# Mutating a nanobody against human DUSP26

A protein surface that mixes greasy side chains with charged and polar ones poses an awkward problem: a binder has to cover the former without stranding the latter away from water or a partner. Here that surface belonged to the phosphatase domain of human dual specificity protein phosphatase 26 (DUSP26). Every structure and binding verdict below was predicted by a model, not measured.

Target sequence: NHADEVWPGLYLGDQDMANNRRELRRLGITHVLNASHSRWRGTPEAYEGLGIRYLGVEAHDSPAFDMSIHFQTAADFIHRALSQPGGKILVHCAVGVSRSATLVLAYLMLYHHLTLVEAIKKVKDHRGIIPNRGFLRQLLALDRRLRQ

Starting nanobody: EVQLVESGGGLVQPGGSLRLSCAASGFNFGIYVMSWVRQAPGKGLEWIGRISFIGITKYNPSLKSLVTISRDNSKNTLYLQMNSLRAEDTATYYCARTILKVGEDGYYEFYFDYWGQGTTVTVSS

This is the structural model for those sequences.
């Protein structure tokens, strides 16, 4: 599938899903978090006409990239989306799922107090939720900080 | 309530070194990006640098050779080491809790949502 519901109202998907305005409307998506935002113009404007709130996170899918600087901002955006009546959010990357999965896992850890292992287990039915090794180390660091 | 308390300021001679501390409380320090910012008398705010909770630093290029930011998450404390101080480094130094805000247009800005009271460093003979 191009999008999977990994938590109530929370969808993890790909760029094809993010570009499919009819499917976004069918699912009732109210928010989009792009974990691979770059200088692509028109993405926020494309969603504004649909009443969809957009957040773009500029991130490189590289183990050396410090994804942790985005954890709180992304988690807050996801939380705000899911706290609204009827709120549903799509979290996606342009290519792959490493960056988007990382932010979803961080959200579950920050707002639902799951350990990293618990968060992975809760979304394990989605074969594409595999952060790169560097992002996994950063999520493990978050896990350790949250337990202290 | 979020509290940030700087210390370690004072009078130092040109060429000297100083280490500032920032004690954090009222929030989970160990998962936040933290920054140092300074303000010289009569001037605007100047960002010194930041450090992520995993210890990755980024510095103002004009200050990079003079400063080192570190943190001890077990003590909820942020540090700024300054070396080879000059008169132009005279300023009030603030620690700030840092979040990354993104507008609907996609631009990223670092936002300082809580500030300490500042500690004053005077570099003078």
């Amino acid at each position: 599938n191009h999008a999977d519901e990994v938590w109530p109202g929370l969808y993890l998907g790909d760029q094809d899903m993010a570009n499919n305005r009819r499917e976004l409307r069918r699912l009732g998506i109210t928010h989009v978090l792009n974990a691979s935002h770059s200088r692509w113009r028109g993405t926020p404007e494309a969603y504004e006409g649909l009443g969809i709130r957009y957040l773009g996170v500029e991130a490189h899918d590289s183990p050396a990239f410090d994804m942790s600087i985005h954890f709180q901002t992304a988690a807050d955006f996801i939380h705000r989306a899911l706290s609204q009546p009827g709120g549903k959010i799509l979290v996606h990357c342009a290519v792959g799922v490493s960056r988007s999965a990382t932010l979803v896992l961080a959200y579950l850890m920050l707002y639902h107090h799951l350990t990293l292992v618990e968060a992975i287990k809760k979304v394990k039915d989605h074969r594409g939720i595999i952060p790169n090794r560097g992002f996994l180390r950063q999520l493990l660091a978050l896990d350790r900080r949250l337990r202290q | 309530e979020v509290q940030l308390v700087e210390s370690g300021g004072g009078l130092v001679q040109p060429g000297g070194s100083l280490r500032l501390s920032c004690a954090a409380s009222g929030f989970n320090f160990g998962i936040y990006v933290m920054s140092w910012v300074r303000q010289a008398p009569g001037k605007g705010l100047e960002w010194i640098g930041r450090i992520s909770f995993i210890g990755i630093t980024k510095y103002n290029p004009s200050l990079k050779s003079l400063v080192t930011i570190s943190r001890d998450n077990s003590k909820n404390t942020l540090y700024l080491q300054m070396n080879s101080l000059r008169a132009e480094d005279t300023a009030t130094y603030y620690c700030a809790r840092t979040i990354l805000k993104v507008g609907e247009d996609g631009y990223y800005e670092f936002y300082f949502d809580y500030w300490g009271q500042g500690t004053t460093v005077t570099v003078s003979s």

Numbering runs sequentially along each chain rather than by an antibody scheme. All mutations were in the nanobody, and each step was made from, and compared with, the current lead.

## Step 1: S52->L, F53->W, Y108->R

The starting design had no reliable placement on the target, so S52 and F53 in CDR2 and Y108 in CDR3 had no assignable partners. The triple mutant fared just as poorly in silico. Extra hydrophobic bulk and a positive charge left the pose unresolved.

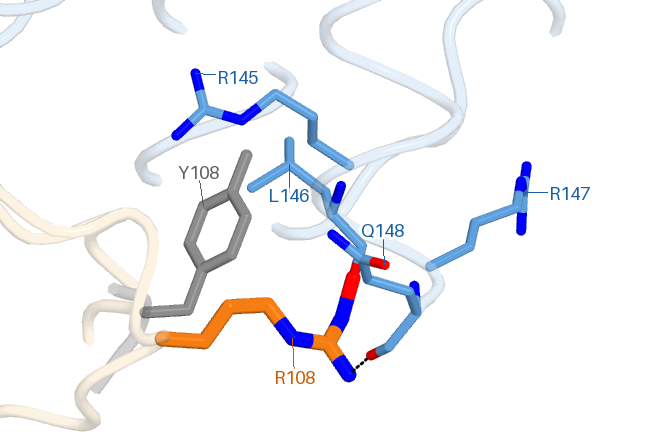
Y108->R near target R145, L146, R147 and Q148, with the old binder overlaid on the new pose (old side chain gray, new orange, target blue). In every panel, a dashed line is a polar contact in that particular model; only those that persist from model to model count as bonds in the text.

## Step 2: N28->D, G30->S, I54->F

These mutations added an acid and a hydroxyl to CDR1 and an aromatic ring to CDR2, all at positions without known contacts. The result was no more likely to bind, by the model, and its placement stayed uncertain.

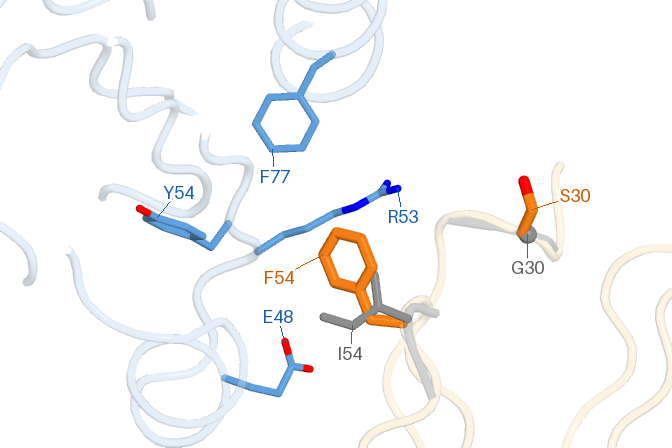
I54->F and G30->S with target E48, R53, Y54 and F77, the old binder overlaid on the new pose.

## Step 3: I31->V

I31 in CDR1, with no established partner, was shortened by one carbon. The change was computed to be neutral, and no trustworthy interface emerged.

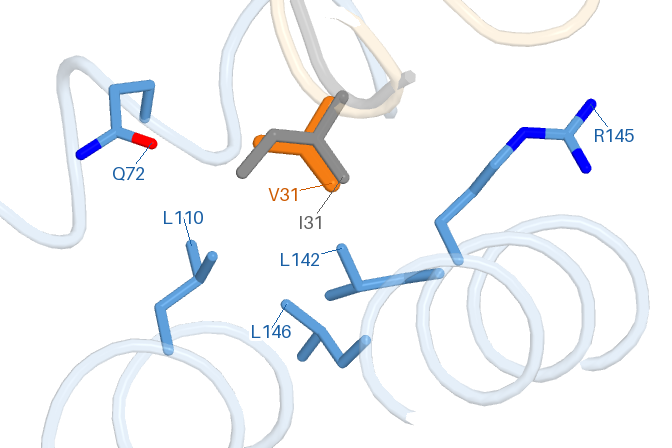
I31->V with target Q72, L110, L142, R145 and L146.

## Step 4: F53->N

The ring of F53, whose contacts were also undefined, gave way to a small polar amide. This was predicted to be neither helpful nor harmful. The nanobody still lacked a dependable pose.

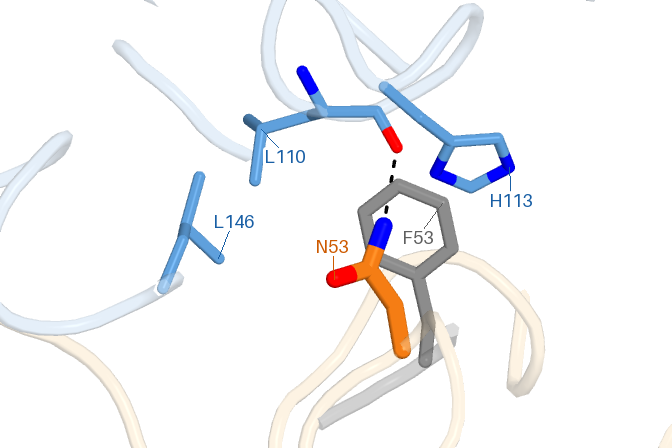
F53->N with target L110, H113 and L146, the old binder overlaid on the new pose.

## Step 5: S52->H

The small hydroxyl of S52, with no assigned partner, was exchanged for an imidazole. The variant matched the lead's poor showing in silico and offered no credible contacts.

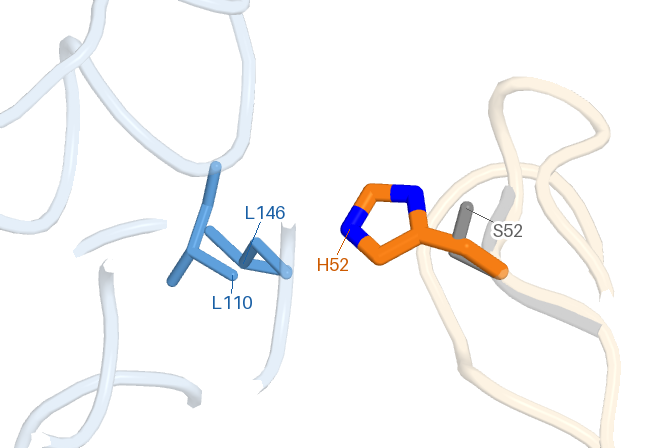
S52->H with target L110 and L146, the old binder overlaid on the new pose.

## Step 6: S52->M

The same serine became a flexible, hydrophobic methionine. By the model, binding was no likelier, and the orientation remained unsettled.

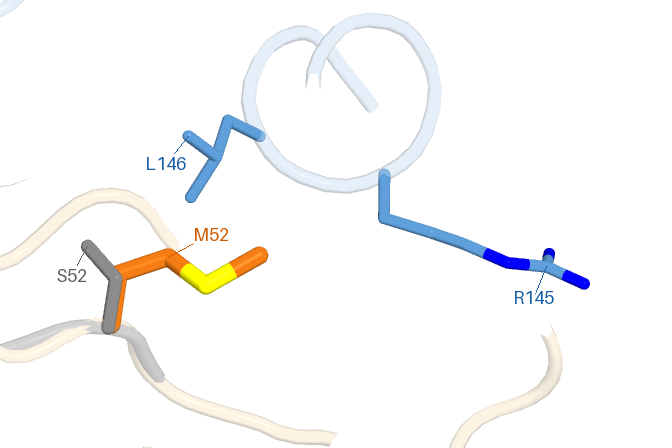
S52->M with target R145 and L146, the old binder overlaid on the new pose.

## Step 7: I54->N

I54, with no defined neighbors on the target, became a polar residue of similar size. The computed outcome was unchanged, again without a reliable pose, so the starting design remained the current lead.

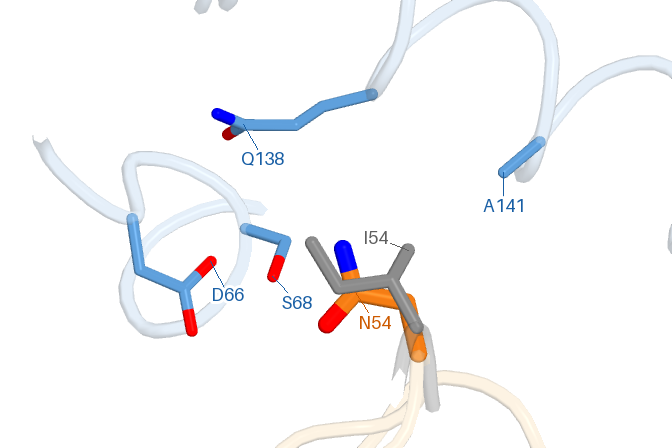
I54->N with target D66, S68, Q138 and A141.

## Step 8: Y32->R

Y32 in CDR1, likewise without assignable contacts, was replaced by a long, positively charged side chain. The mutation was computed to be strongly favorable, and this design became the current lead.

The nanobody now had a well-defined pose, with R32 resting against target Q72. No salt bridge appeared at R32, so charge pairing was not an evident explanation. Perhaps flexible arginine fitted where a rigid ring could not, but this contact alone hardly explained so large a gain.

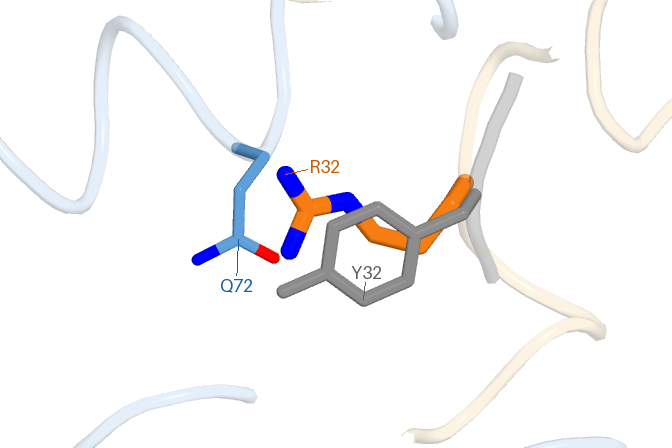
Y32->R with target Q72.

## Step 9: Y108->I

In the current lead, Y108 lay against target E58 and H70 and hydrogen-bonded to the E58 backbone. Replacing it with isoleucine was predicted to be roughly harmless but no improvement, so it was not kept.

I108 retained only the packing with target E58. Elsewhere, binder V102 reached target E58 and binder Y107 hydrogen-bonded to target R39, while binder E104 came near the like-charged target E45. Gains and losses may have canceled, and the tyrosine seemed dispensable.

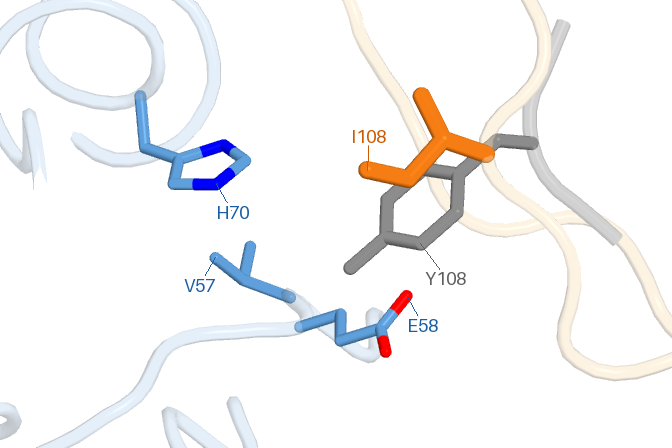
Y108->I with target V57, E58 and H70.

## Step 10: I31->W

I31 nestled against L142, R145 and L146 on a target helix. With tryptophan there, the design was far less likely to bind, by the model, and was dropped.

The defined pose disappeared. Although leucines generally welcome hydrophobic partners, the indole was probably too large for the space that isoleucine occupied.

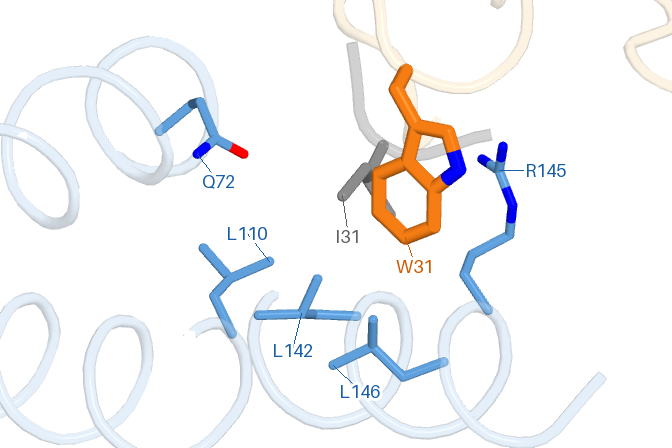
I31->W with target Q72, L110, L142, R145 and L146.

## Step 11: G30->S

G30 in CDR1 only grazed target R145. The serine variant underperformed in silico, and glycine stayed.

S30 leaned on target R145 and hydrogen-bonded to target Q148. The binder also gained a backbone hydrogen bond from F53 to target R145, packing of V102 with target E58, and a salt bridge from D105 to target R39. However, binder I31 and framework N73 both lost their packing with R145. That arrangement may have been worth more than the new interactions, since exposed polar bonds must compete with water.

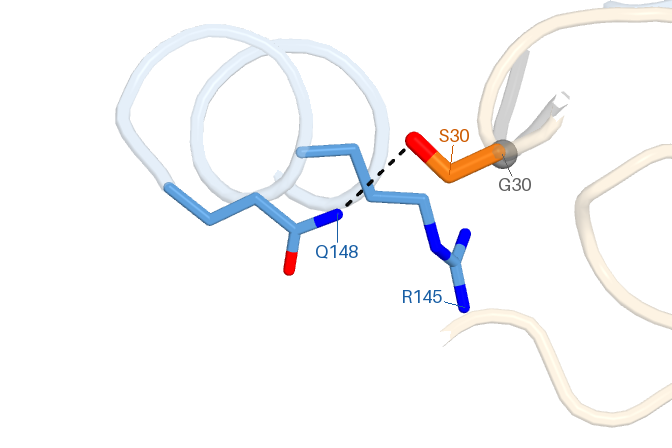
G30->S with target R145 and Q148.

## Step 12: S52->H

This mutation recurred in a lead where S52 hydrogen-bonded to target D66. It was predicted to be very harmful and was discarded.

No reliable pose survived. Histidine can donate hydrogen bonds too, but its ring probably could not fit where serine met the carboxylate. In step 5, there had been no defined interface for it to spoil.

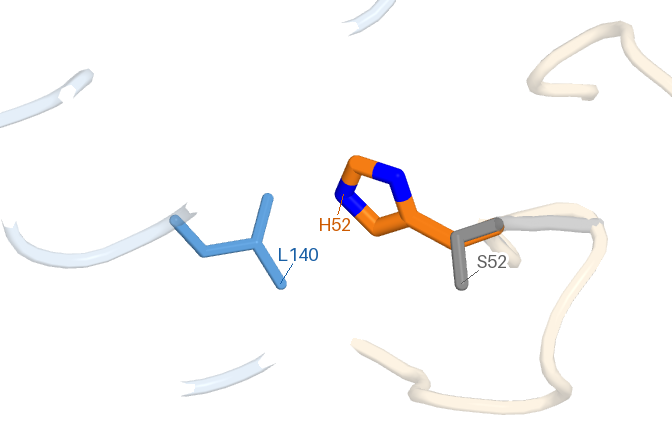
S52->H with target L140, the old binder overlaid on the new pose.

## Step 13: I31->D, F53->L, I56->R

I31 touched target L142, R145 and L146, while F53 sat among target S68, F71, A141, L142 and R145. I56 in CDR2 rested on target D66. The combination was computed to be strongly unfavorable, and the current lead stood.

The placement became uncertain again. A carboxylate beside leucines, the loss of a well-packed ring, or crowding near target D66 could each have contributed, but their effects could not be separated.

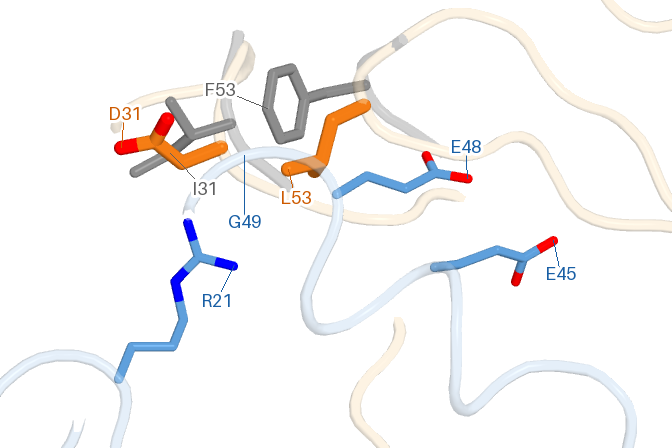
F53->L and I31->D with target R21, E45, E48 and G49, the old binder overlaid on the new pose.

## Step 14: L100->G

L100 in CDR3 contacted target I69 and H70, and its backbone hydrogen-bonded to target T73. The glycine variant outperformed the current lead in silico and replaced it.

G100 kept the backbone bond and gave up the packing. The contacts did not explain the gain, though glycine may have relieved crowding or let the loop bend more comfortably.

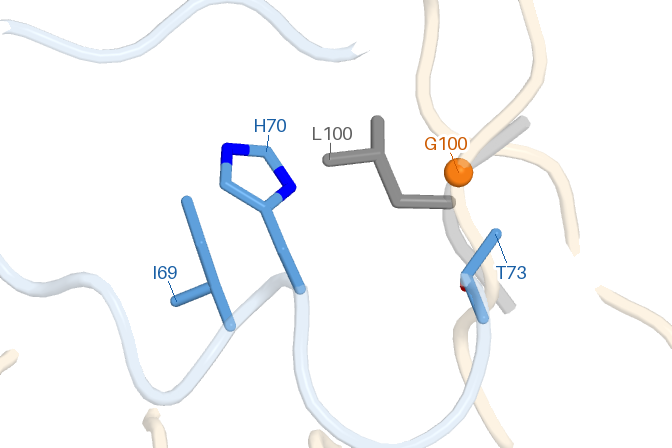
L100->G with target I69, H70 and T73.

## Step 15: I54->F, K58->A, Y108->A

I54 touched target D66 and Q138, whereas K58, also in CDR2, had no persistent partner. Y108 now lay against target V57, E58 and H70, with a hydrogen bond to H70. Together, the mutations made the design far more likely to bind, by the model, and all were kept.

F54 spread across target R137, Q138 and A141, and A58 stayed out of steady contact. Binder A108 and G106 both formed backbone-to-backbone hydrogen bonds with G56 in a target strand. Binder I99 gained packing with target Q72, while V102 lost its contact with target G56. Plausibly the ring covered the helix better and alanine let CDR3 approach the strand, but no mutation could be credited alone. I54->F had also appeared in step 2, without rescuing that design.

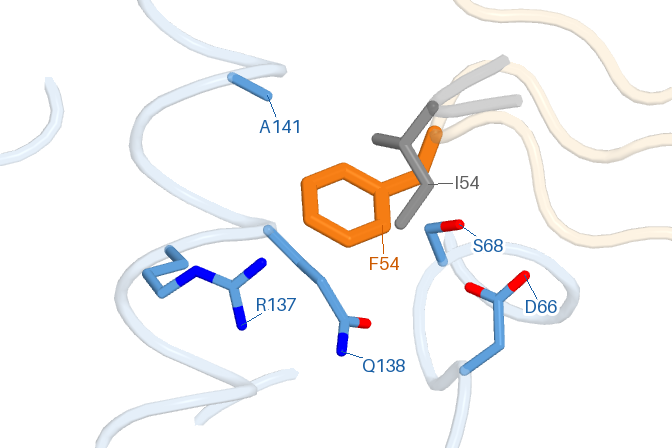
I54->F with target D66, S68, R137, Q138 and A141.

## What this target wants from a binder

The best design carried Y32->R, I54->F, K58->A, L100->G and Y108->A. It far outperformed the start in silico and had a confidently predicted interface.

Final sequence: EVQLVESGGGLVQPGGSLRLSCAASGFNFGIRVMSWVRQAPGKGLEWIGRISFFGITAYNPSLKSLVTISRDNSKNTLYLQMNSLRAEDTATYYCARTIGKVGEDGYAEFYFDYWGQGTTVTVSS

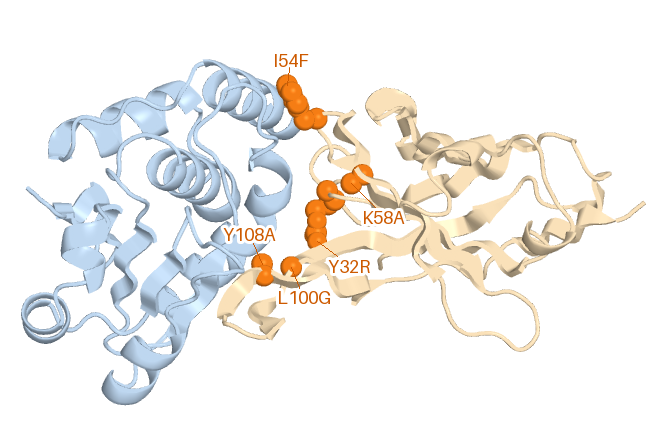
The final complex, with the target pale blue, the binder pale orange, and side chains that differ from the start as orange spheres.

The predictions favored arginine at binder position 32 beside target Q72, the only lone mutation to bring a large gain. They also favored well-fitted hydrophobic groups along the target helix spanning R137 to L146: isoleucine at binder position 31 and phenylalanines at 53 and 54, although neither ring was tested alone in a defined pose. A small hydrogen-bonding serine at binder position 52 suited target D66.

In CDR3, the favored design had small residues at 100 and 108, with backbone bonds to target T73 and G56. Binder V33 and F110 covered target I69, while I99, V102 and Y107 supplied further packing.

The predictions disfavored bulky rings at binder positions 31 and 52, serine in place of G30, and the combination of D31, L53 and R56. Fit appeared to matter more than added contacts: G30->S gained interactions yet was predicted to be harmful, while L100->G shed them and was predicted to be helpful.